# Designing a minibinder against a Pseudomonas DUF1652 protein

The target was a DUF1652 domain-containing protein from Pseudomonas.

Target sequence: MMTISFQEARQIIELSFVPLACECKEEEQGITVRLFHAQSGEPQLVVTAIAPERYASIRAISQLVLEIRQELSVAKLRKQMSYSL

Starting binder: STGLSADELLSAALEFFNAFLRDTDSLEELRKMIRIMIEALRKIRQGDAEALPRLVRAAVEATGDPERIRRIAEEAVKGMSREQAELLLRGFH

Structure prediction before any mutation:
Amino acid sequence: MMTISFQEARQIIELSFVPLACECKEEEQGITVRLFHAQSGEPQLVVTAIAPERYASIRAISQLVLEIRQELSVAKLRKQMSYSL
Amino acid sequence: STGLSADELLSAALEFFNAFLRDTDSLEELRKMIRIMIEALRKIRQGDAEALPRLVRAAVEATGDPERIRRIAEEAVKGMSREQAELLLRGFH
Repeated sequence: MMTISFQEARQIIELSFVPLACECKEEEQGITVRLFHAQSGEPQLVVTAIAPERYASIRAISQLVLEIRQELSVAKLRKQMSYSL
Repeated sequence: STGLSADELLSAALEFFNAFLRDTDSLEELRKMIRIMIEALRKIRQGDAEALPRLVRAAVEATGDPERIRRIAEEAVKGMSREQAELLLRGFH
């Protein structure tokens, strides 16, 4: 298992959420991932303070992507349930 | 040739990529798959629906393991409509 560079991790993460636009911003303590609709700019999810070990390997990134996708799905479901009354 | 929108094709390609990402533990293999995915997405945005089954064929060629790619595709289709799944799986024909 090989360590992934930040640029490789960013590419994988940003690819994993198409058609949503995704911004990975490198910070001192890790990264922040912002997901938003590409056309409107409407924010969908922001995950801050992602520690470096969470994107340092293929297995870690795969798990991180899965968790973010699950969080997106939960957010959509909660919104739909709010409208269902 | 299909009734799928570009967004639906992109979403299907993404489901396949994410299933591959969960399966692979080789960075070299993943680098190949990223290049394949970028080209597939570019073609889909240009209106080329055949890029979806072609993505599967390219993944088989890149890994040399059609049975593994079939298992990955079968996992990916759980997150797709029937129409998306049928088009993706044409890659095995």

All structures were predicted, and each mutation's effect came from comparing computed interfaces rather than from measurement.

## The beginning of helix 2

The first candidate, L30Y, was predicted to be neutral. On binder helix 2, Leu30 had rested against target Ile12 and Ile58, whereas the larger tyrosine met target Met2 and Ile4 in a different binding pose. The rearrangement brought no advantage, and the starting design remained the incumbent, the best design so far.

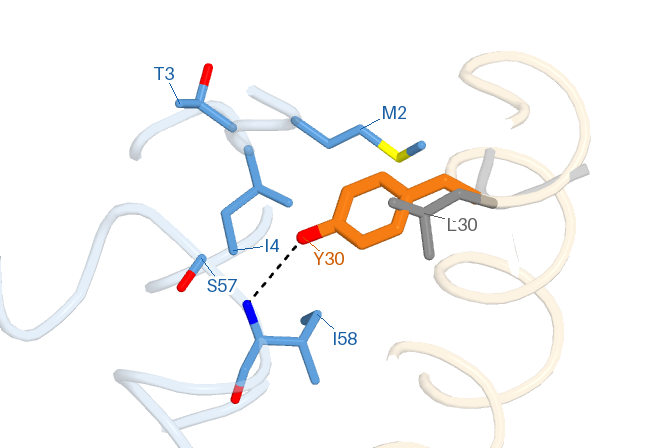
L30Y near target Met2, Ile4 and Ile58, with the old binder laid onto the new pose, the old side chain gray, the new one orange and target residues blue. Here and below, any dashes link polar atoms that lie close in one sampled model; the discussion ignores those that don't recur across predictions.

R31W was predicted to be beneficial and became the incumbent. Binder Arg31 had formed a salt bridge with target Glu8; tryptophan instead lay against Glu8 and Gln11, while binder Phe17 gained contact with target Ser16. Surface salt bridges often contribute little because water competes for both charges, which may be why this one was dispensable.

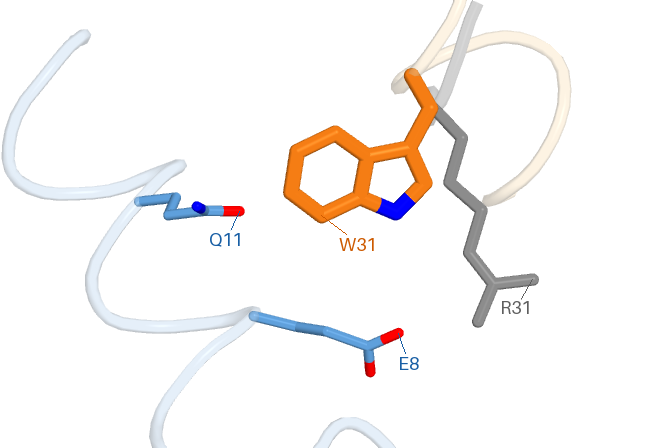
R31W beside target Glu8 and Gln11.

## Helices 1 and 2 along the target's Glu8 to Val18 stretch

The candidate carrying L14M was predicted to bind far better and was carried forward. On binder helix 1, Leu14 had contacted target Ser16 and Phe17, while methionine reached Ser16 and Val18. Target Val18 also gained binder Leu10 as a partner and lost binder Leu41. A flexible, unbranched side chain plausibly fitted this spot more easily than branched leucine.

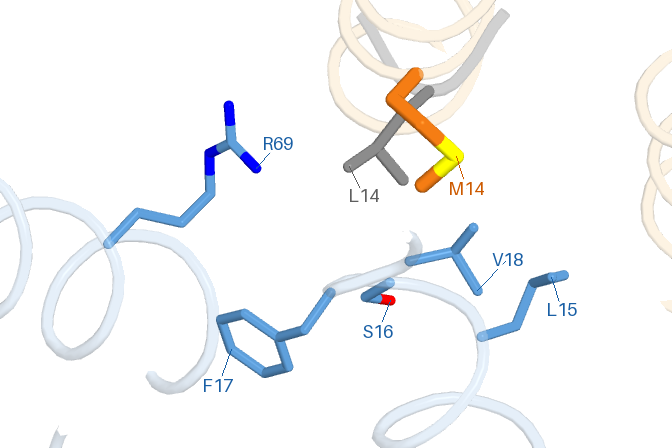
L14M with target Leu15, Ser16, Phe17, Val18 and Arg69.

A predicted benefit also came from I38K, which joined the incumbent. Ile38 on binder helix 2 had made no consistent target contact, and lysine only grazed target Gln11. Lysine's long chain and charged tip suit a polar interface edge, but so faint a contact did not fully explain the gain.

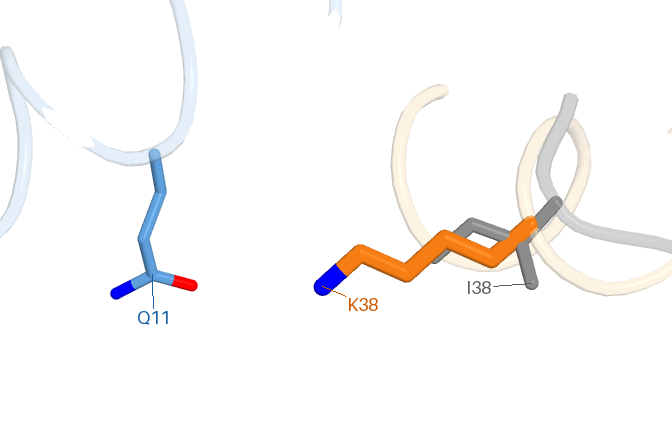
I38K next to target Gln11.

W31R was predicted to be deleterious, so tryptophan stayed. Arginine recovered the salt bridge to target Glu8 at the expense of the packing against Glu8 and Gln11. Elsewhere, binder Phe17 lost contact with target Ser16, binder Asn18 lost its hydrogen bond to that serine's backbone, and binder Leu27 parted from target Ile58. Arginine here seemed to disturb the seating of both helices.

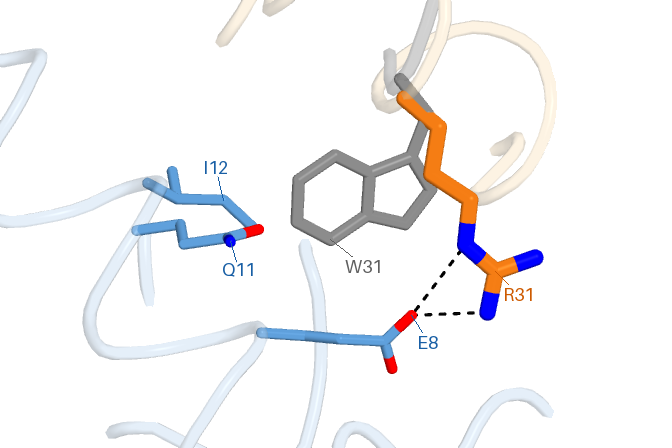
W31R with target Glu8, Gln11 and Ile12.

## The face of helix 1

R22D left predicted binding about the same and was not kept. Binder Arg22 had only brushed target Ser62, whereas aspartate formed a hydrogen bond with it. The new bond may have merely repaid the cost of taking polar groups out of water.

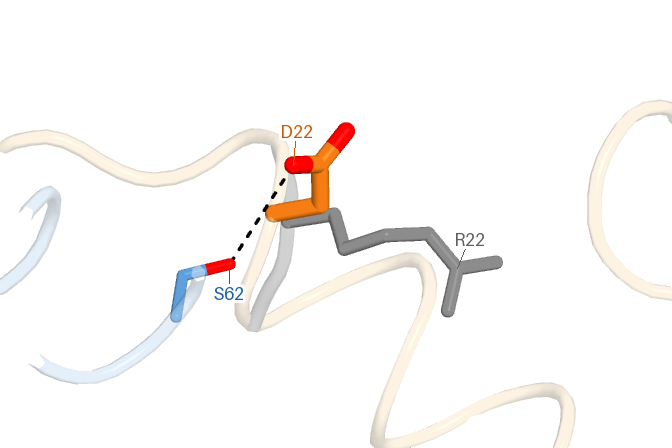
R22D beside target Ser62.

With L21I, the binder was predicted to bind far worse, and leucine was retained. Binder Leu21 had spanned target Ile12 and Ser62, but isoleucine reached only Ser62. Target Ser16 also lost its packing with binder Phe17 and its backbone hydrogen bond with binder Asn18. Isoleucine matches leucine in size but branches closer to the backbone, so shape was the likely problem.

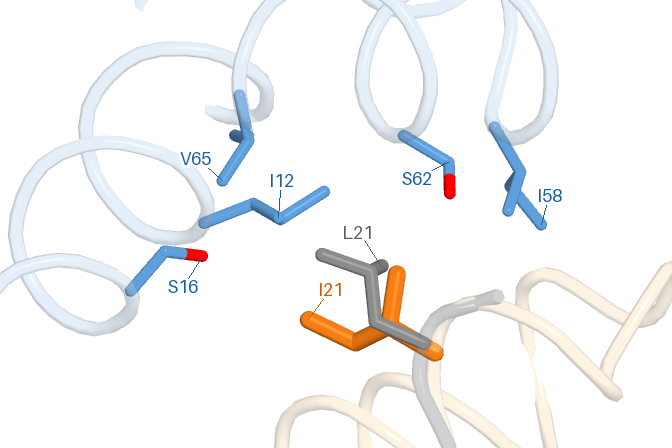
L21I among target Ile12, Ser16, Ile58, Ser62 and Val65.

M14A was predicted to be beneficial, giving a new incumbent. Alanine kept methionine's contact with target Val18 but not with Ser16. Binder Asn18 gained a hydrogen bond to that serine, binder Phe17 exchanged Ser16 for target Ile12, and binder Asp7 reached target Pro19, although binder Leu10 left Val18. Alanine thus outranked methionine, which had outranked leucine, suggesting that an unobtrusive side chain here let its neighbours settle against the target.

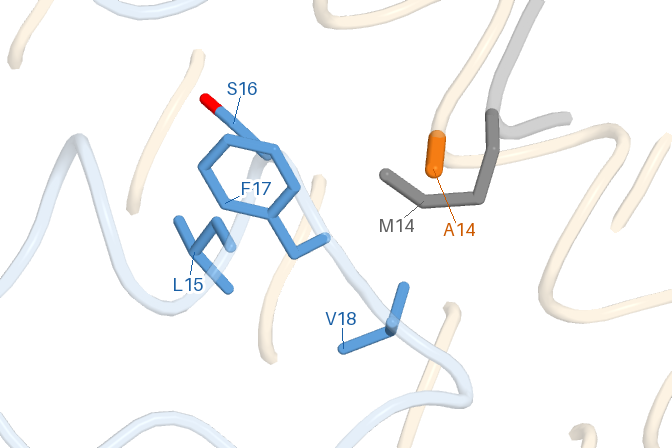
M14A with target Leu15, Ser16, Phe17 and Val18.

The mutation F17R was predicted to be strongly deleterious and was discarded. Binder Phe17 had covered target Ile12 and Leu15; with arginine, the binder could not be placed reliably, so no new contacts could be read. Putting a charge on this nonpolar patch probably removed a central anchor.

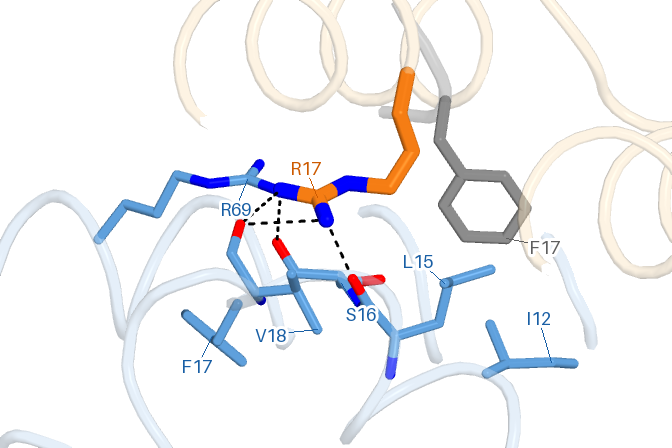
Binder mutation F17R with target residues including Ile12, Leu15 and Ser16.

The L21Y candidate was predicted to bind worse, and the incumbent stood. Tyrosine preserved leucine's contacts with target Ile12 and Ser62 and added a hydrogen bond to target Ser16. Binder Arg22 settled against Ser62, while binder Leu27 lost target Ile4. The local contacts alone did not explain the decline, but together with L21I it suggested a site fitted to leucine's shape.

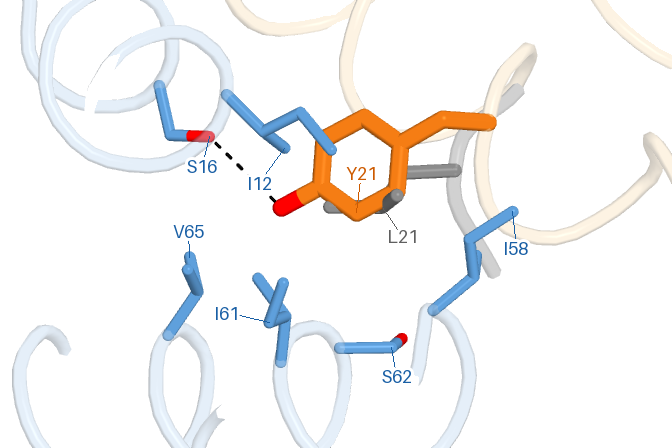
L21Y among target Ile12, Ser16, Ile58, Ile61, Ser62 and Val65.

## Helix 2 and the interface margins

D7Y made no appreciable difference to predicted binding and was set aside. Near the start of binder helix 1, tyrosine leaned on target Pro19 just as aspartate had. Binder Leu10 and Phe17 regained target Val18 and Ser16, respectively. Aromatic rings often pair well with proline, but no benefit emerged here.

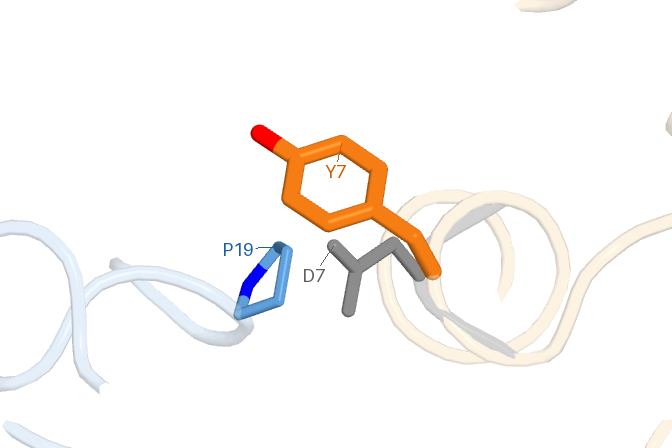
D7Y beside target Pro19.

I34F was likewise predicted to be neutral, so isoleucine remained on helix 2. Binder Ile34 had contacted target Ile12 and Leu15, and phenylalanine extended this to Gln11. Binder Trp31 gained target Ile12 and binder Leu41 gained target Leu15, but binder Lys38 lost a hydrogen bond it had by then formed with Gln11. Extra packing and lost polar contact may have cancelled.

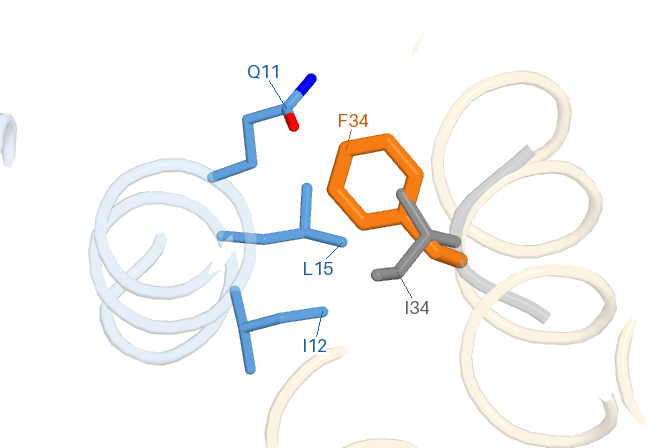
I34F with target Gln11, Ile12 and Leu15.

In a binder loop, D25N had little predicted effect and was not adopted. Asp25 had skimmed target Ile58; asparagine lightly touched both Ile58 and Arg59, and binder Leu27 picked up target Met2. The negative charge apparently mattered little at so marginal a position.

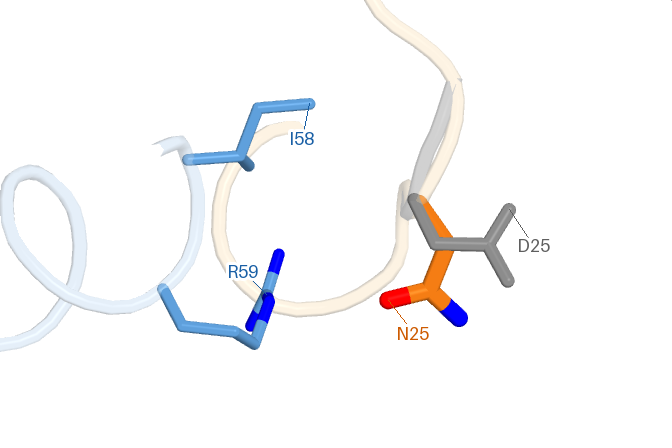
D25N near target Ile58 and Arg59.

The W31E candidate was predicted to bind about as well as the incumbent, which kept its place. Tryptophan's packing against target Glu8 and Gln11 gave way to a negative charge near Glu8, normally an unfavorable pairing. Binder Leu10 gained target Val18, binder Leu21 gained target Val65, binder Leu27 moved from target Ile4 to Met2, and binder Lys38 lost its hydrogen bond to Gln11. These shifts did not clearly explain the tolerance. The earlier gain from R31W may have owed as much to removing arginine as to adding a ring.

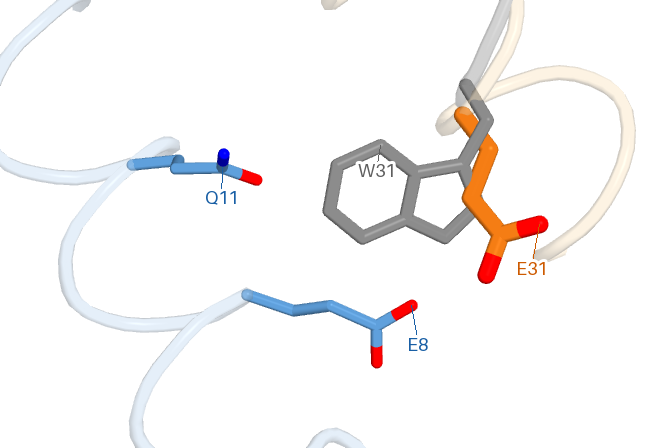
W31E beside target Glu8 and Gln11.

For D7L the prediction was again neutral, and aspartate stayed. Leucine maintained the contact with target Pro19, while binder Leu10 and Phe17 recovered target Val18 and Ser16. With acidic, aromatic and aliphatic residues ranking alike, this position appeared undemanding.

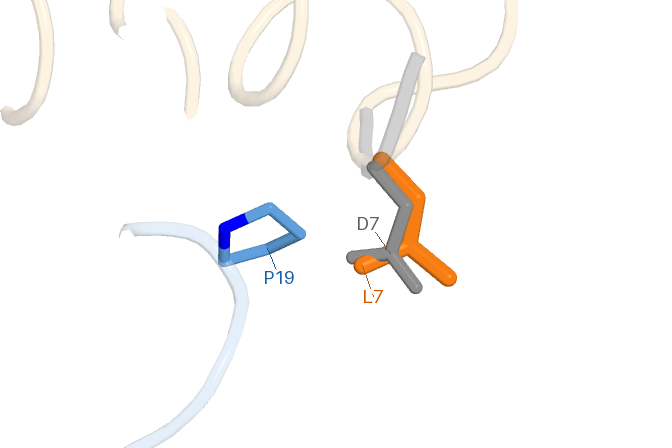
D7L next to target Pro19.

## The outer scaffold and the loop by target Ile58

F92L was predicted to be neutral and was not carried forward. Neither phenylalanine nor leucine at this position on binder helix 5 made lasting contact with the target, consistent with a conservative exchange away from the interface.

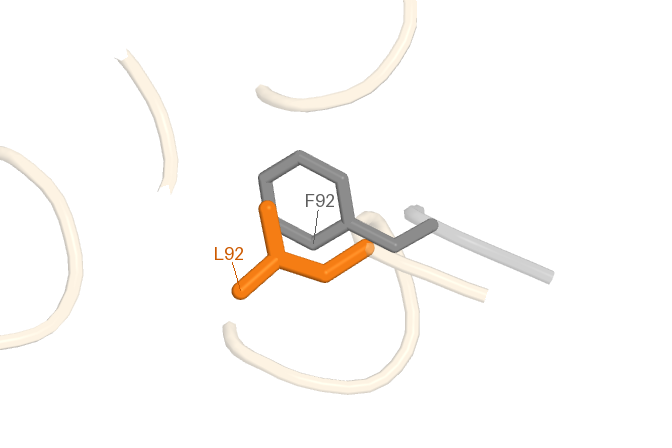
F92L, with no target residue near enough to be drawn.

Predicted binding was essentially unchanged by D25M, leaving the incumbent in place. Where binder Asp25 had grazed target Ile58, methionine grazed Ile58 and Arg59, and binder Leu21 gained target Val65. The loop probably lay too far out for a hydrophobic side chain to become usefully buried.

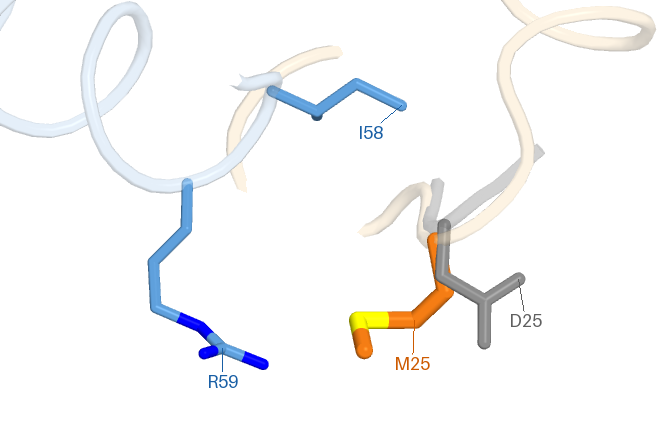
D25M near target Ile58 and Arg59.

## The interface as a whole

The best design carried L14A+R31W+I38K relative to the start and was predicted to bind far better, with a confidently modelled interface.

Final binder: STGLSADELLSAAAEFFNAFLRDTDSLEELWKMIRIMKEALRKIRQGDAEALPRLVRAAVEATGDPERIRRIAEEAVKGMSREQAELLLRGFH

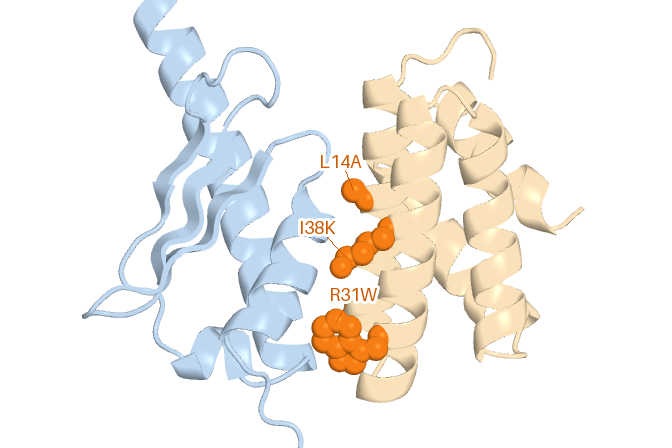
The final complex, with the target pale blue, the binder pale orange and the side chains of L14A+R31W+I38K shown as orange spheres.

The predictions favored a hydrophobic core over target Ile12 and Leu15, supplied by binder Phe17 and Leu21 on helix 1 and Leu30, Ile34 and Met37 on helix 2. Binder Leu27 extended it toward target Ile4 and Ile58, and binder Ala14 and Leu41 met target Val18. Around this core, binder Asn18 hydrogen-bonded to target Ser16 and binder Glu15 paired with target Arg69, though neither was tested by mutation.

Among the binder side chains compared, the predictions favored aromatic phenylalanine at 17, leucine specifically at 21, small alanine at 14, and lysine at 38, which in the final model hydrogen-bonded to target Gln11 and lay along target Leu15. Tryptophan and glutamate served about equally at 31, and positions 7, 22, 25, 30, 34 and 92 tolerated the mutations tried without improving. The choices to avoid, on these predictions, were arginine at 17 or 31, isoleucine or tyrosine at 21, and leucine at 14.